The target is the twitching motility protein PilT, from Clostridia.

Target sequence: MVKLISGKMGSGKTKRIIQLANEAMEKSAGHVVFIDDDKRHMYDLKHDLRFISMADYPVTSISEFLGFVCGVISNDYDIEHIFIDGLCKVMDCKVTQTPEFVSKLEEISKRYDISFIATISCDELPSELDGYLI

Starting nanobody (both chains are numbered sequentially): QVQLQESGGGSVQAGGSLKLSCAASGRSLSPYRIGWFRQAPGQDREFVATISPIDITTYADSVKGRFTISRDNAKNTGYLQMNSLKPEDTAVYYCAASTDIRIEDEEYVEYWGQGTQVTVSS

Co-folded model of the target and the binder:
């Protein structure tokens, strides 16, 4: 599955996705990965969770980020959940570009049986994405 | 703001199956945790199952392996598939919704359905 949390900066999206990630760590039999643009929230997450800071990598586009995600998946077949805080920040993209990326995440999710949960800071989400909102 | 309506209750012989539905109106359930509780005559209401917005599930020990909670956000509906039913499962079943992670405790339930009767005869 693919799920999105949207809203303006400061609307509680990061707190909510952190809570969901920590719950997934407690309940999941498989591995949980959390991707963020920097390390600010690393200590709010359970210590066993795999945290990835995109600031550590030279990834600056949608296609580069997609390749990065596929690389993470290819090296760990036990991943059940991938959480992405600040989707547009980690991809260095505009909100209007997110529907194409979400479509590719759906393909990956179906093929590898991986759940993706991401936050998007925006005033108005592209309407194609309304069905993914939580 | 959220109104919950259960359906699918009824009478069944032991070993049988029922599927309960919880249809929501007023608001989308997608940001909510959905729960099921039950109350047998003369008993306190007890937790049965919950499902998070990202489909993480928790079950009471008495129903593990027999009951399956699910949700369909497109239909704004939660479900409880009940298999291998026992007479001890006889109760009124209530749908619950909450944004609070502590939904297993009924004090933190934000919205309740009206309940649907399930009767399991031997």
């Amino acid at each position: 599955m693919v799920k999105l949390i949207s809203g303006k900066m400061g609307s509680g999206k990061t707190k909510r996705i952190i809570q969901l990630a920590n719950e997934a760590m407690e309940k999941s039999a498989g591995h949980v990965v959390f991707i963020d643009d920097d390390k600010r929230h690393m200590y709010d997450l359970k210590h066993d969770l795999r945290f990835i800071s995109m600031a550590d990598y030279p990834v600056t586009s949608i296609s580069e980020f997609l390749g990065f995600v596929c690389g993470v998946i290819s090296n760990d077949y036990d991943i059940e959940h991938i959480f992405i805080d600040g989707l547009c920040k980690v991809m260095d993209c505009k909100v209007t570009q997110t529907p194409e990326f979400v479509s590719k995440l759906e393909e990956i999710s179906k093929r590898y049986d991986i759940s993706f949960i991401a936050t998007i800071s925006c005033d108005e989400l592209p309407s194609e994405l309304d069905g993914y909102l939580i | 703001q959220v109104q919950l309506q259960e359906s699918g209750g009824g009478s069944v012989q032991a070993g049988g199956s029922l599927k309960l539905s919880c249809a929501a109106s007023g608001r989308s359930l997608s940001p909510y945790r959905i729960g099921w509780f039950r109350q047998a005559p003369g008993q306190d209401r007890e937790f049965v199952a919950t499902i998070s917005p990202i489909d993480i599930t928790t079950y009471a020990d008495s129903v593990k392996g027999r009951f399956t909670i699910s949700r369909d956000n497109a239909k704004n509906t939660g479900y409880l598939q009940m298999n291998s039913l026992k007479p001890e499962d006889t109760a009124v079943y209530y749908c619950a919704a909450s944004t609070d992670i502590r939904i297993e405790d009924e004090e933190y339930v934000e919205y309740w359905g009206q309940g649907t009767q399930v009767t399991v005869s031997s």

Every structure here is generated by a model, and every effect on binding is a prediction from scoring those structures, not a measurement.

The first variant makes two swaps in the nanobody, R33S and D105Y. Arg33, in CDR1, forms a salt bridge with Glu23 on a target helix, while Asp105, in CDR3, has no lasting contact with the target. The pair is superior by the score and becomes the parent sequence.

Neither Ser33 nor Tyr105 holds a steady contact, and the binder's Ser30 stops packing against the target's Ile134, so the contacts do not explain the gain. Nor can we credit either swap alone. We do learn that the design can manage without this salt bridge, perhaps because exposed charges give up favorable interactions with water when they pair.

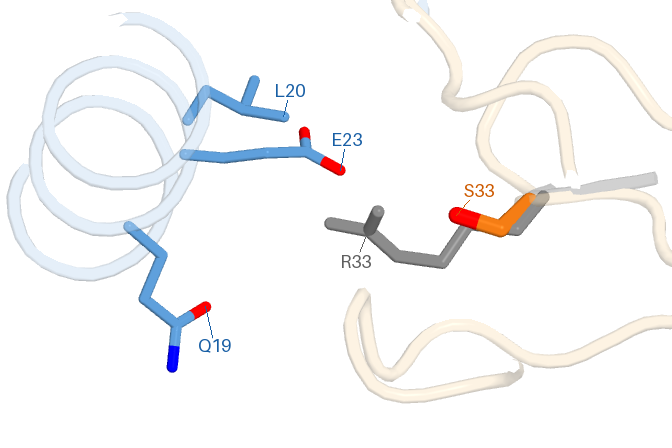
The R33S swap near target residues Gln19, Leu20 and Glu23, with the old side chain in gray, the new one in orange and the target's residues in blue. Dashes in these pictures mark polar contacts in a single prediction; only those that persist from model to model count as bonds in the text.

Next comes I56V in CDR2. The binder's Ile56 rests against Glu23, Ala24 and Lys27 of the target helix. The swap is computed to be unfavorable, and the parent sequence stays as it is.

Val56 touches the same residues, and the binder's Glu104 even gains a salt bridge to the target's Lys27. Valine is one carbon shorter than isoleucine, though, so it probably fills the space less completely. Touching the same neighbors need not mean fitting them equally well.

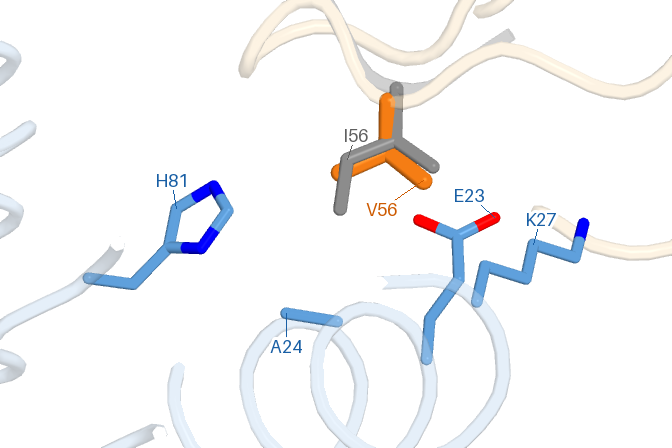
The I56V swap, shown with Glu23, Ala24, Lys27 and His81 of the target.

In CDR3, I101H replaces an isoleucine that packs against the target's Gln19 and Glu23. By the score, the result is essentially a tie, and Ile101 is kept.

His101 still meets Glu23 but loses Gln19, and the binder's Ile56 slips out of contact with Glu23. The flat histidine ring may offer enough packing surface to make a passable substitute on this partly polar stretch of helix.

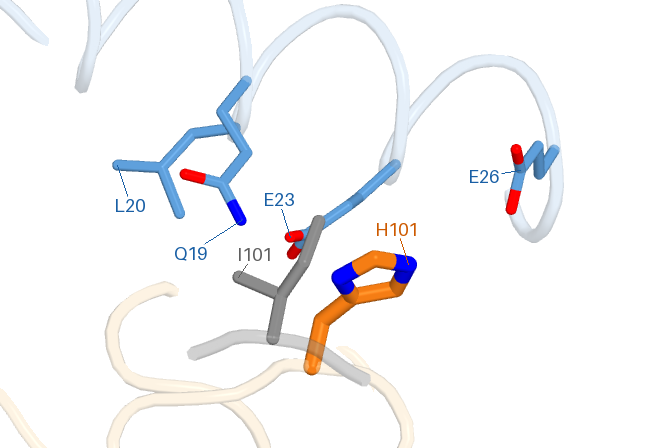
Position 101 with the I101H swap, beside the target's Gln19, Leu20, Glu23 and Glu26.

S52V changes a CDR2 serine that only grazes the target's Glu23. This variant is inferior by the score and is set aside.

Val52 makes no consistent contact with the target. Serine is small and has a hydroxyl that can hydrogen bond to a carboxylate, whereas valine brings a branched, nonpolar group. Next to a glutamate, that is plausibly a poor trade.

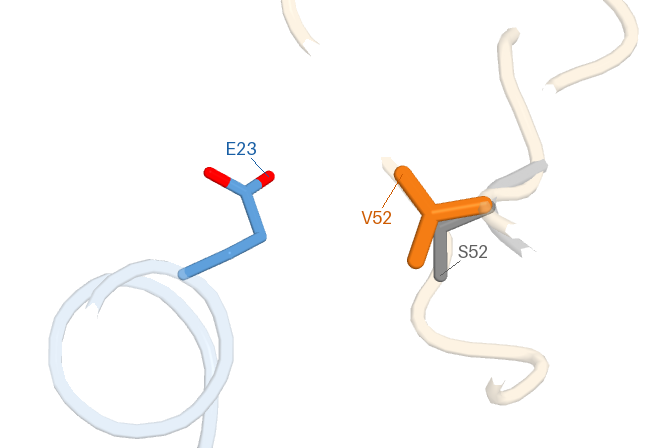
The S52V swap and the target's Glu23.

Another variant combines S30T with I101Q. Ser30, in CDR1, hydrogen bonds to the backbone of Leu133 at the target's C-terminal end, and Ile101 lies against Gln19 and Glu23 on the helix. Together the swaps are computed to be strongly unfavorable, and neither is kept.

The model cannot place this nanobody on the target with confidence, so there are no new contacts to read. Threonine adds a branch close to the backbone, and glutamine puts a flexible polar chain where a hydrocarbon was. Either could be responsible, and this variant cannot separate them.

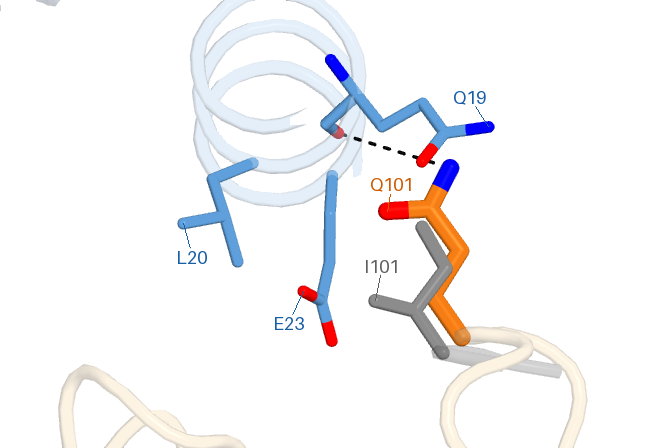
The I101Q swap, drawn with target residues Gln19, Leu20 and Glu23.

S30L is then paired with D55E. Ser30 has its hydrogen bond to the target's Leu133 backbone, while Asp55, in CDR2, just brushes the target's Met1. The combination is far inferior by the score, leaving the parent sequence unchanged.

Again, no reliable binding geometry emerges. Leucine is much bulkier than serine, while glutamate keeps the charge of aspartate and adds only one carbon. That makes position 30 the likelier suspect, though a double swap cannot settle the matter.

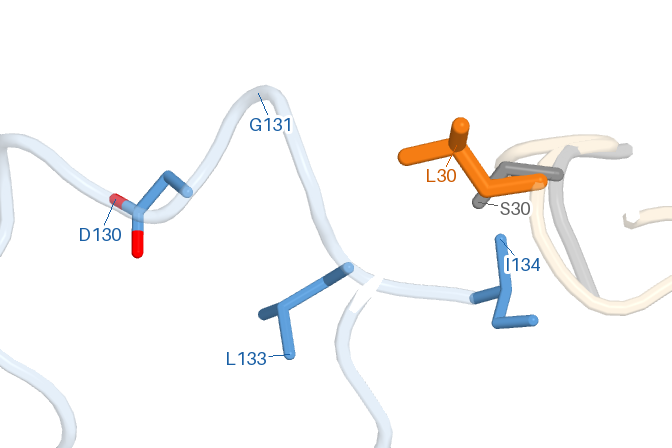
The S30L swap alongside Asp130, Gly131, Leu133 and Ile134 of the target.

One residue along in CDR1 is P31K. Pro31 packs against the target's Ile134 and uses its backbone to hydrogen bond with the target's Arg16. The computed effect is very unfavorable, so proline stays.

The lysine variant has no trustworthy modelled pose. A long, positively charged side chain near Arg16 could be repelled, or there may simply be no room for it. Losing the rigidity of proline is another possibility.

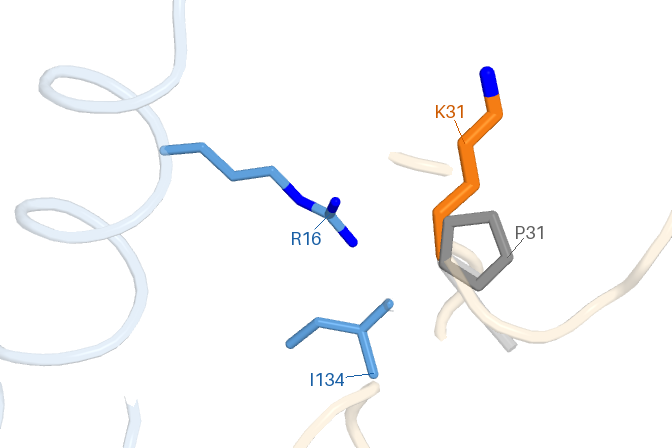
The P31K swap with the target's Arg16 and Ile134.

P31A changes the same proline, with its backbone bond to Arg16 and its packing on Ile134. This time the score hardly moves, and the parent sequence keeps Pro31.

Ala31 preserves the hydrogen bond to Arg16 but gives up Ile134, while the binder's Ile56 picks up a contact with the target's His81. The proline ring therefore looks dispensable, which points to size or charge as the trouble with lysine. A backbone hydrogen bond can survive a swap as long as the new side chain lets the loop stay in place.

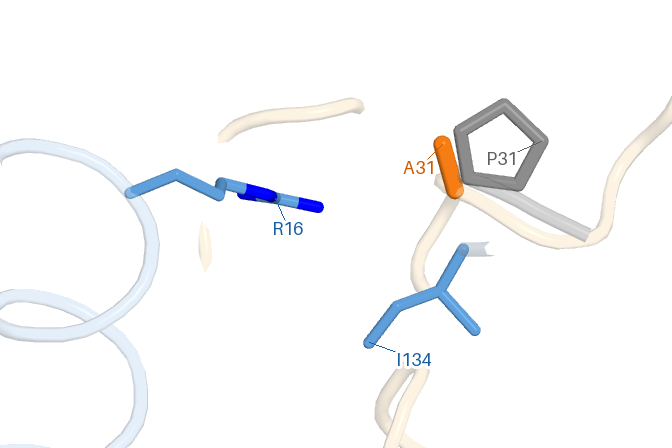
The P31A swap, viewed with Arg16 and Ile134 of the target.

Back in CDR3, I101V shortens the isoleucine that sits against the target's Gln19 and Glu23. The swap is computed to be favorable, and this variant takes over as the parent sequence.

Val101 itself touches only Glu23, but new contacts appear elsewhere. The binder's Thr99 forms a backbone hydrogen bond to the target's Arg16, and Ile56 packs against His81. The gain may come from a small resettling of the loops once the shape at position 101 changes. The same isoleucine-to-valine swap went the other way at position 56, a reminder of how much the surroundings matter.

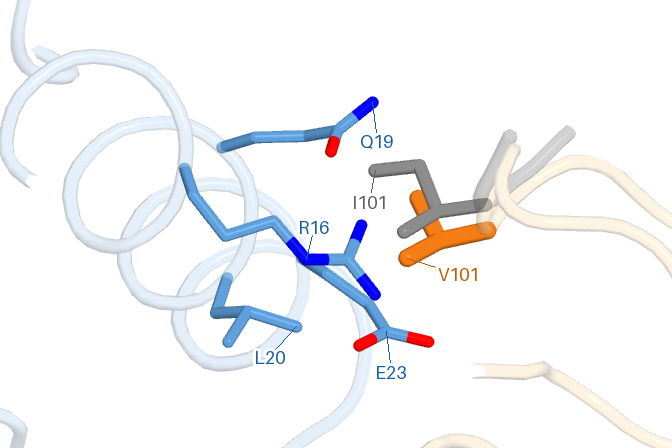
The I101V swap next to target residues Arg16, Gln19, Leu20 and Glu23.

Now D55E is tried alone. In the current parent sequence, Asp55 makes only glancing contact with Met1 and Lys3 on a target strand. It comes out about even by the score and is not carried forward.

The longer Glu55 packs against Met1, but that contact brings no clear predicted benefit, as might be expected at the rim of an interface. Since D55E is tolerated here, S30L probably caused the poor result when the two were combined.

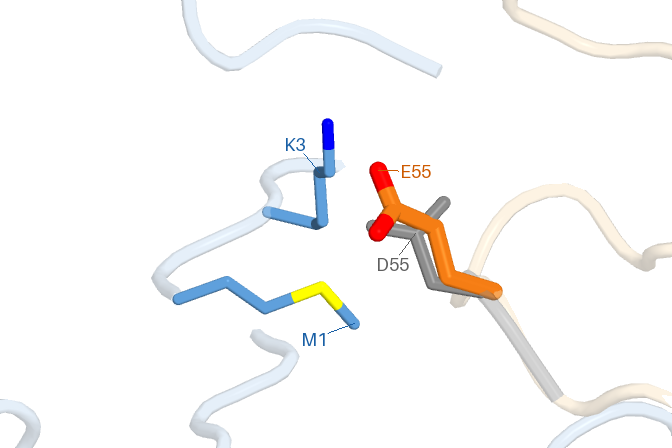
The D55E swap, with the target's Met1 and Lys3.

With V101L, the residue being replaced is the CDR3 valine, whose only partner on the target is Glu23. Leucine proves superior by the score and joins the parent sequence.

Leu101 packs against Gln19, Leu20 and Glu23, and the binder's Ser30 regains its contact with Ile134. Leucine has the same atoms as the original isoleucine but branches one carbon farther from the backbone, which seems to let it reach the target's hydrophobic Leu20. Both valine and leucine improve on isoleucine, so shape appears to matter more than size alone.

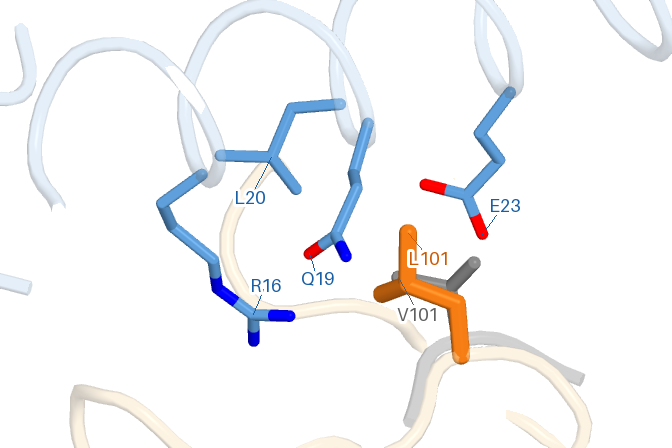
The V101L swap against Arg16, Gln19, Leu20 and Glu23 of the target.

S30A removes the hydroxyl from the binder's Ser30, which at this point both hydrogen bonds to the Leu133 backbone and packs against Ile134. The swap is computed to be roughly neutral, and serine is retained.

Ala30 loses the hydrogen bond and keeps the packing. Evidently that bond adds little to the predicted binding, so its loss is unlikely to explain the earlier result with leucine at this position.

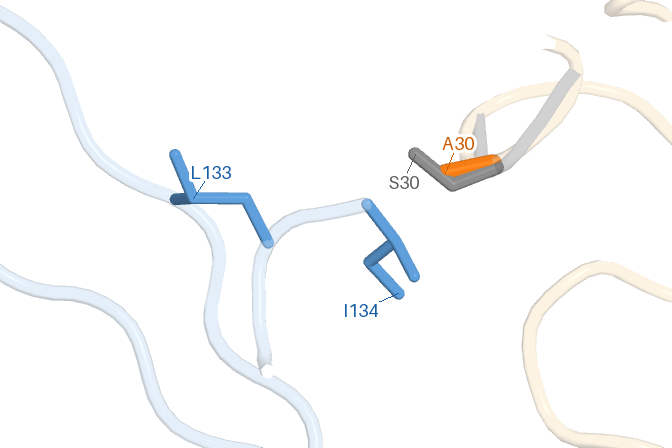
The S30A swap beside the target's Leu133 and Ile134.

S30Y puts an aromatic ring in place of the same serine, which touches the target's Leu133 and Ile134. By the score, this variant is inferior by a wide margin, and it is dropped.

Tyr30 packs against both residues, but the hydrogen bond is gone and, over in CDR2, Ile56 loses the target's His81. A likely reading is that the ring can only be accommodated by shifting the nanobody, at a cost to the fit elsewhere.

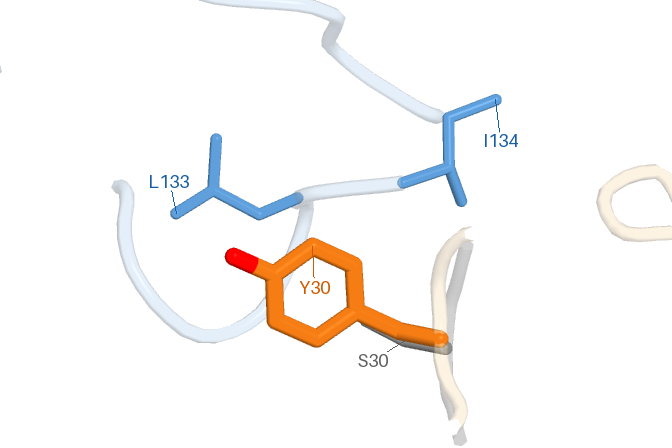
The S30Y swap, shown with target residues Leu133 and Ile134.

S30T returns as a single swap, adding one methyl group to the serine that bonds to Leu133 and leans on Ile134. It is computed to be highly unfavorable, so Ser30 remains.

Thr30 still touches Ile134, but despite having a hydroxyl it makes no hydrogen bond to Leu133. The binder's Pro53 also loses its packing on Ile134. With alanine tolerated and threonine and tyrosine both heavily penalized, this position seems to have room for only a very small, unbranched side chain. S30T may also be enough to explain the result of its pairing with I101Q, leaving the effect of glutamine unknown.

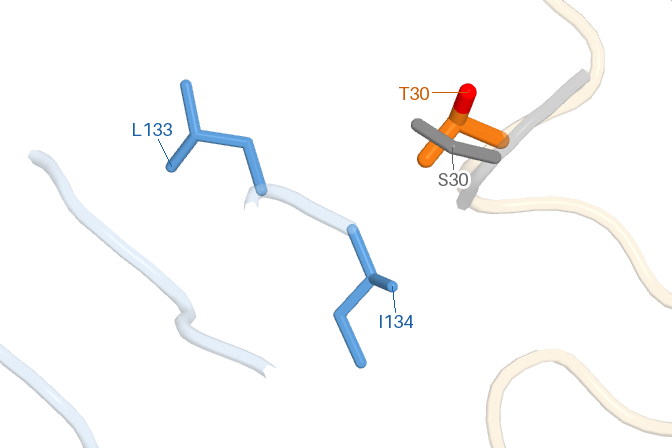
The S30T swap near Leu133 and Ile134 of the target.

L101R replaces the CDR3 leucine that packs against the target's Gln19, Leu20 and Glu23. The variant is markedly inferior by the score, and Leu101 stays.

Arginine might look like a natural partner for Glu23, but the model finds no convincing way to dock this variant. The site takes valine, isoleucine, leucine and even histidine, so it probably suits a compact side chain that can lie against the helix. Arginine is long and costly to pull out of water, and it would also bring a positive charge near the target's Arg16.

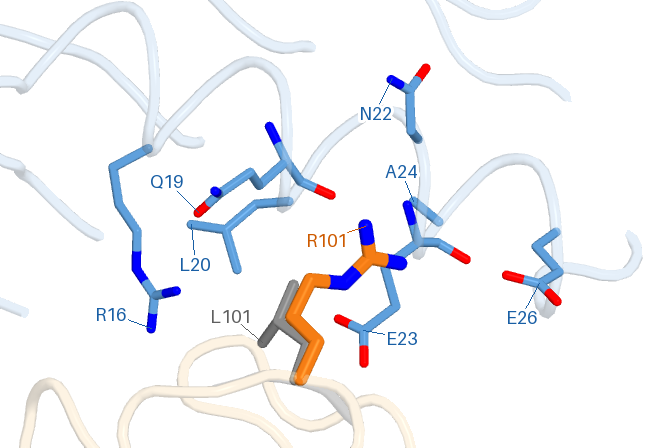
The L101R variant laid onto the earlier design's pose, with target residues Arg16, Gln19, Leu20, Asn22, Glu23, Ala24 and Glu26.

The best design overall carries R33S, D105Y and I101L, the last reached by way of valine. It is far superior to the starting nanobody by the score, and its interface is predicted with confidence.

Final sequence: QVQLQESGGGSVQAGGSLKLSCAASGRSLSPYSIGWFRQAPGQDREFVATISPIDITTYADSVKGRFTISRDNAKNTGYLQMNSLKPEDTAVYYCAASTDLRIEYEEYVEYWGQGTQVTVSS

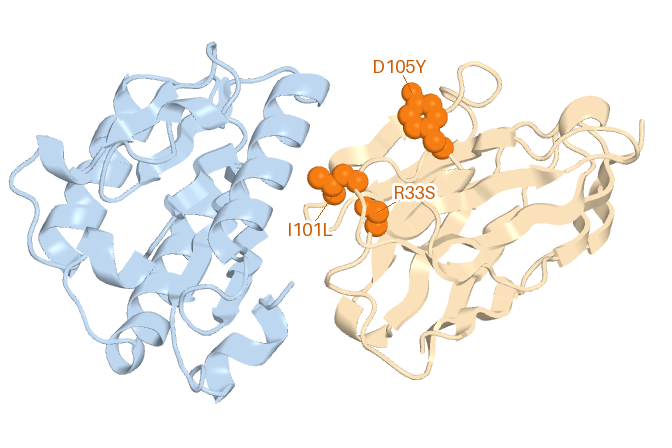
The whole final complex, with the target in pale blue, the binder in pale orange and the side chains that differ from the start as orange spheres.

What the predictions favor against this target is close, mostly hydrophobic packing along the helix from Arg16 to Lys27 and the neighboring strands. In CDR2, the binder's Ile54 sits against Met1, Leu20, Phe83 and Ile117, though it was never varied. Position 56 covers Glu23, Ala24, Lys27 and His81, and does better with isoleucine than valine. In CDR3, leucine is the best residue tried at position 101, where it spans Gln19, Leu20 and Glu23.

Around that packing, the modelled interface uses hydrogen bonds from uncharged binder groups. Ser52 bonds to the target's Glu23, Thr58 to Lys27, and the backbones of Pro31 and Thr99 to Arg16. At the target's C-terminal end, where the binder's Ser30 and Pro53 meet Ile134, the predictions favor staying small, with serine or alanine at position 30 and proline or alanine at position 31. Position 55 accepts either acidic residue.

The same predictions argue against branching or bulk at position 30, valine at 52, lysine at 31 and arginine at 101. Although the target's helix carries several charges, the best design needs no salt bridge to it, and side-chain fit looks like the better guide.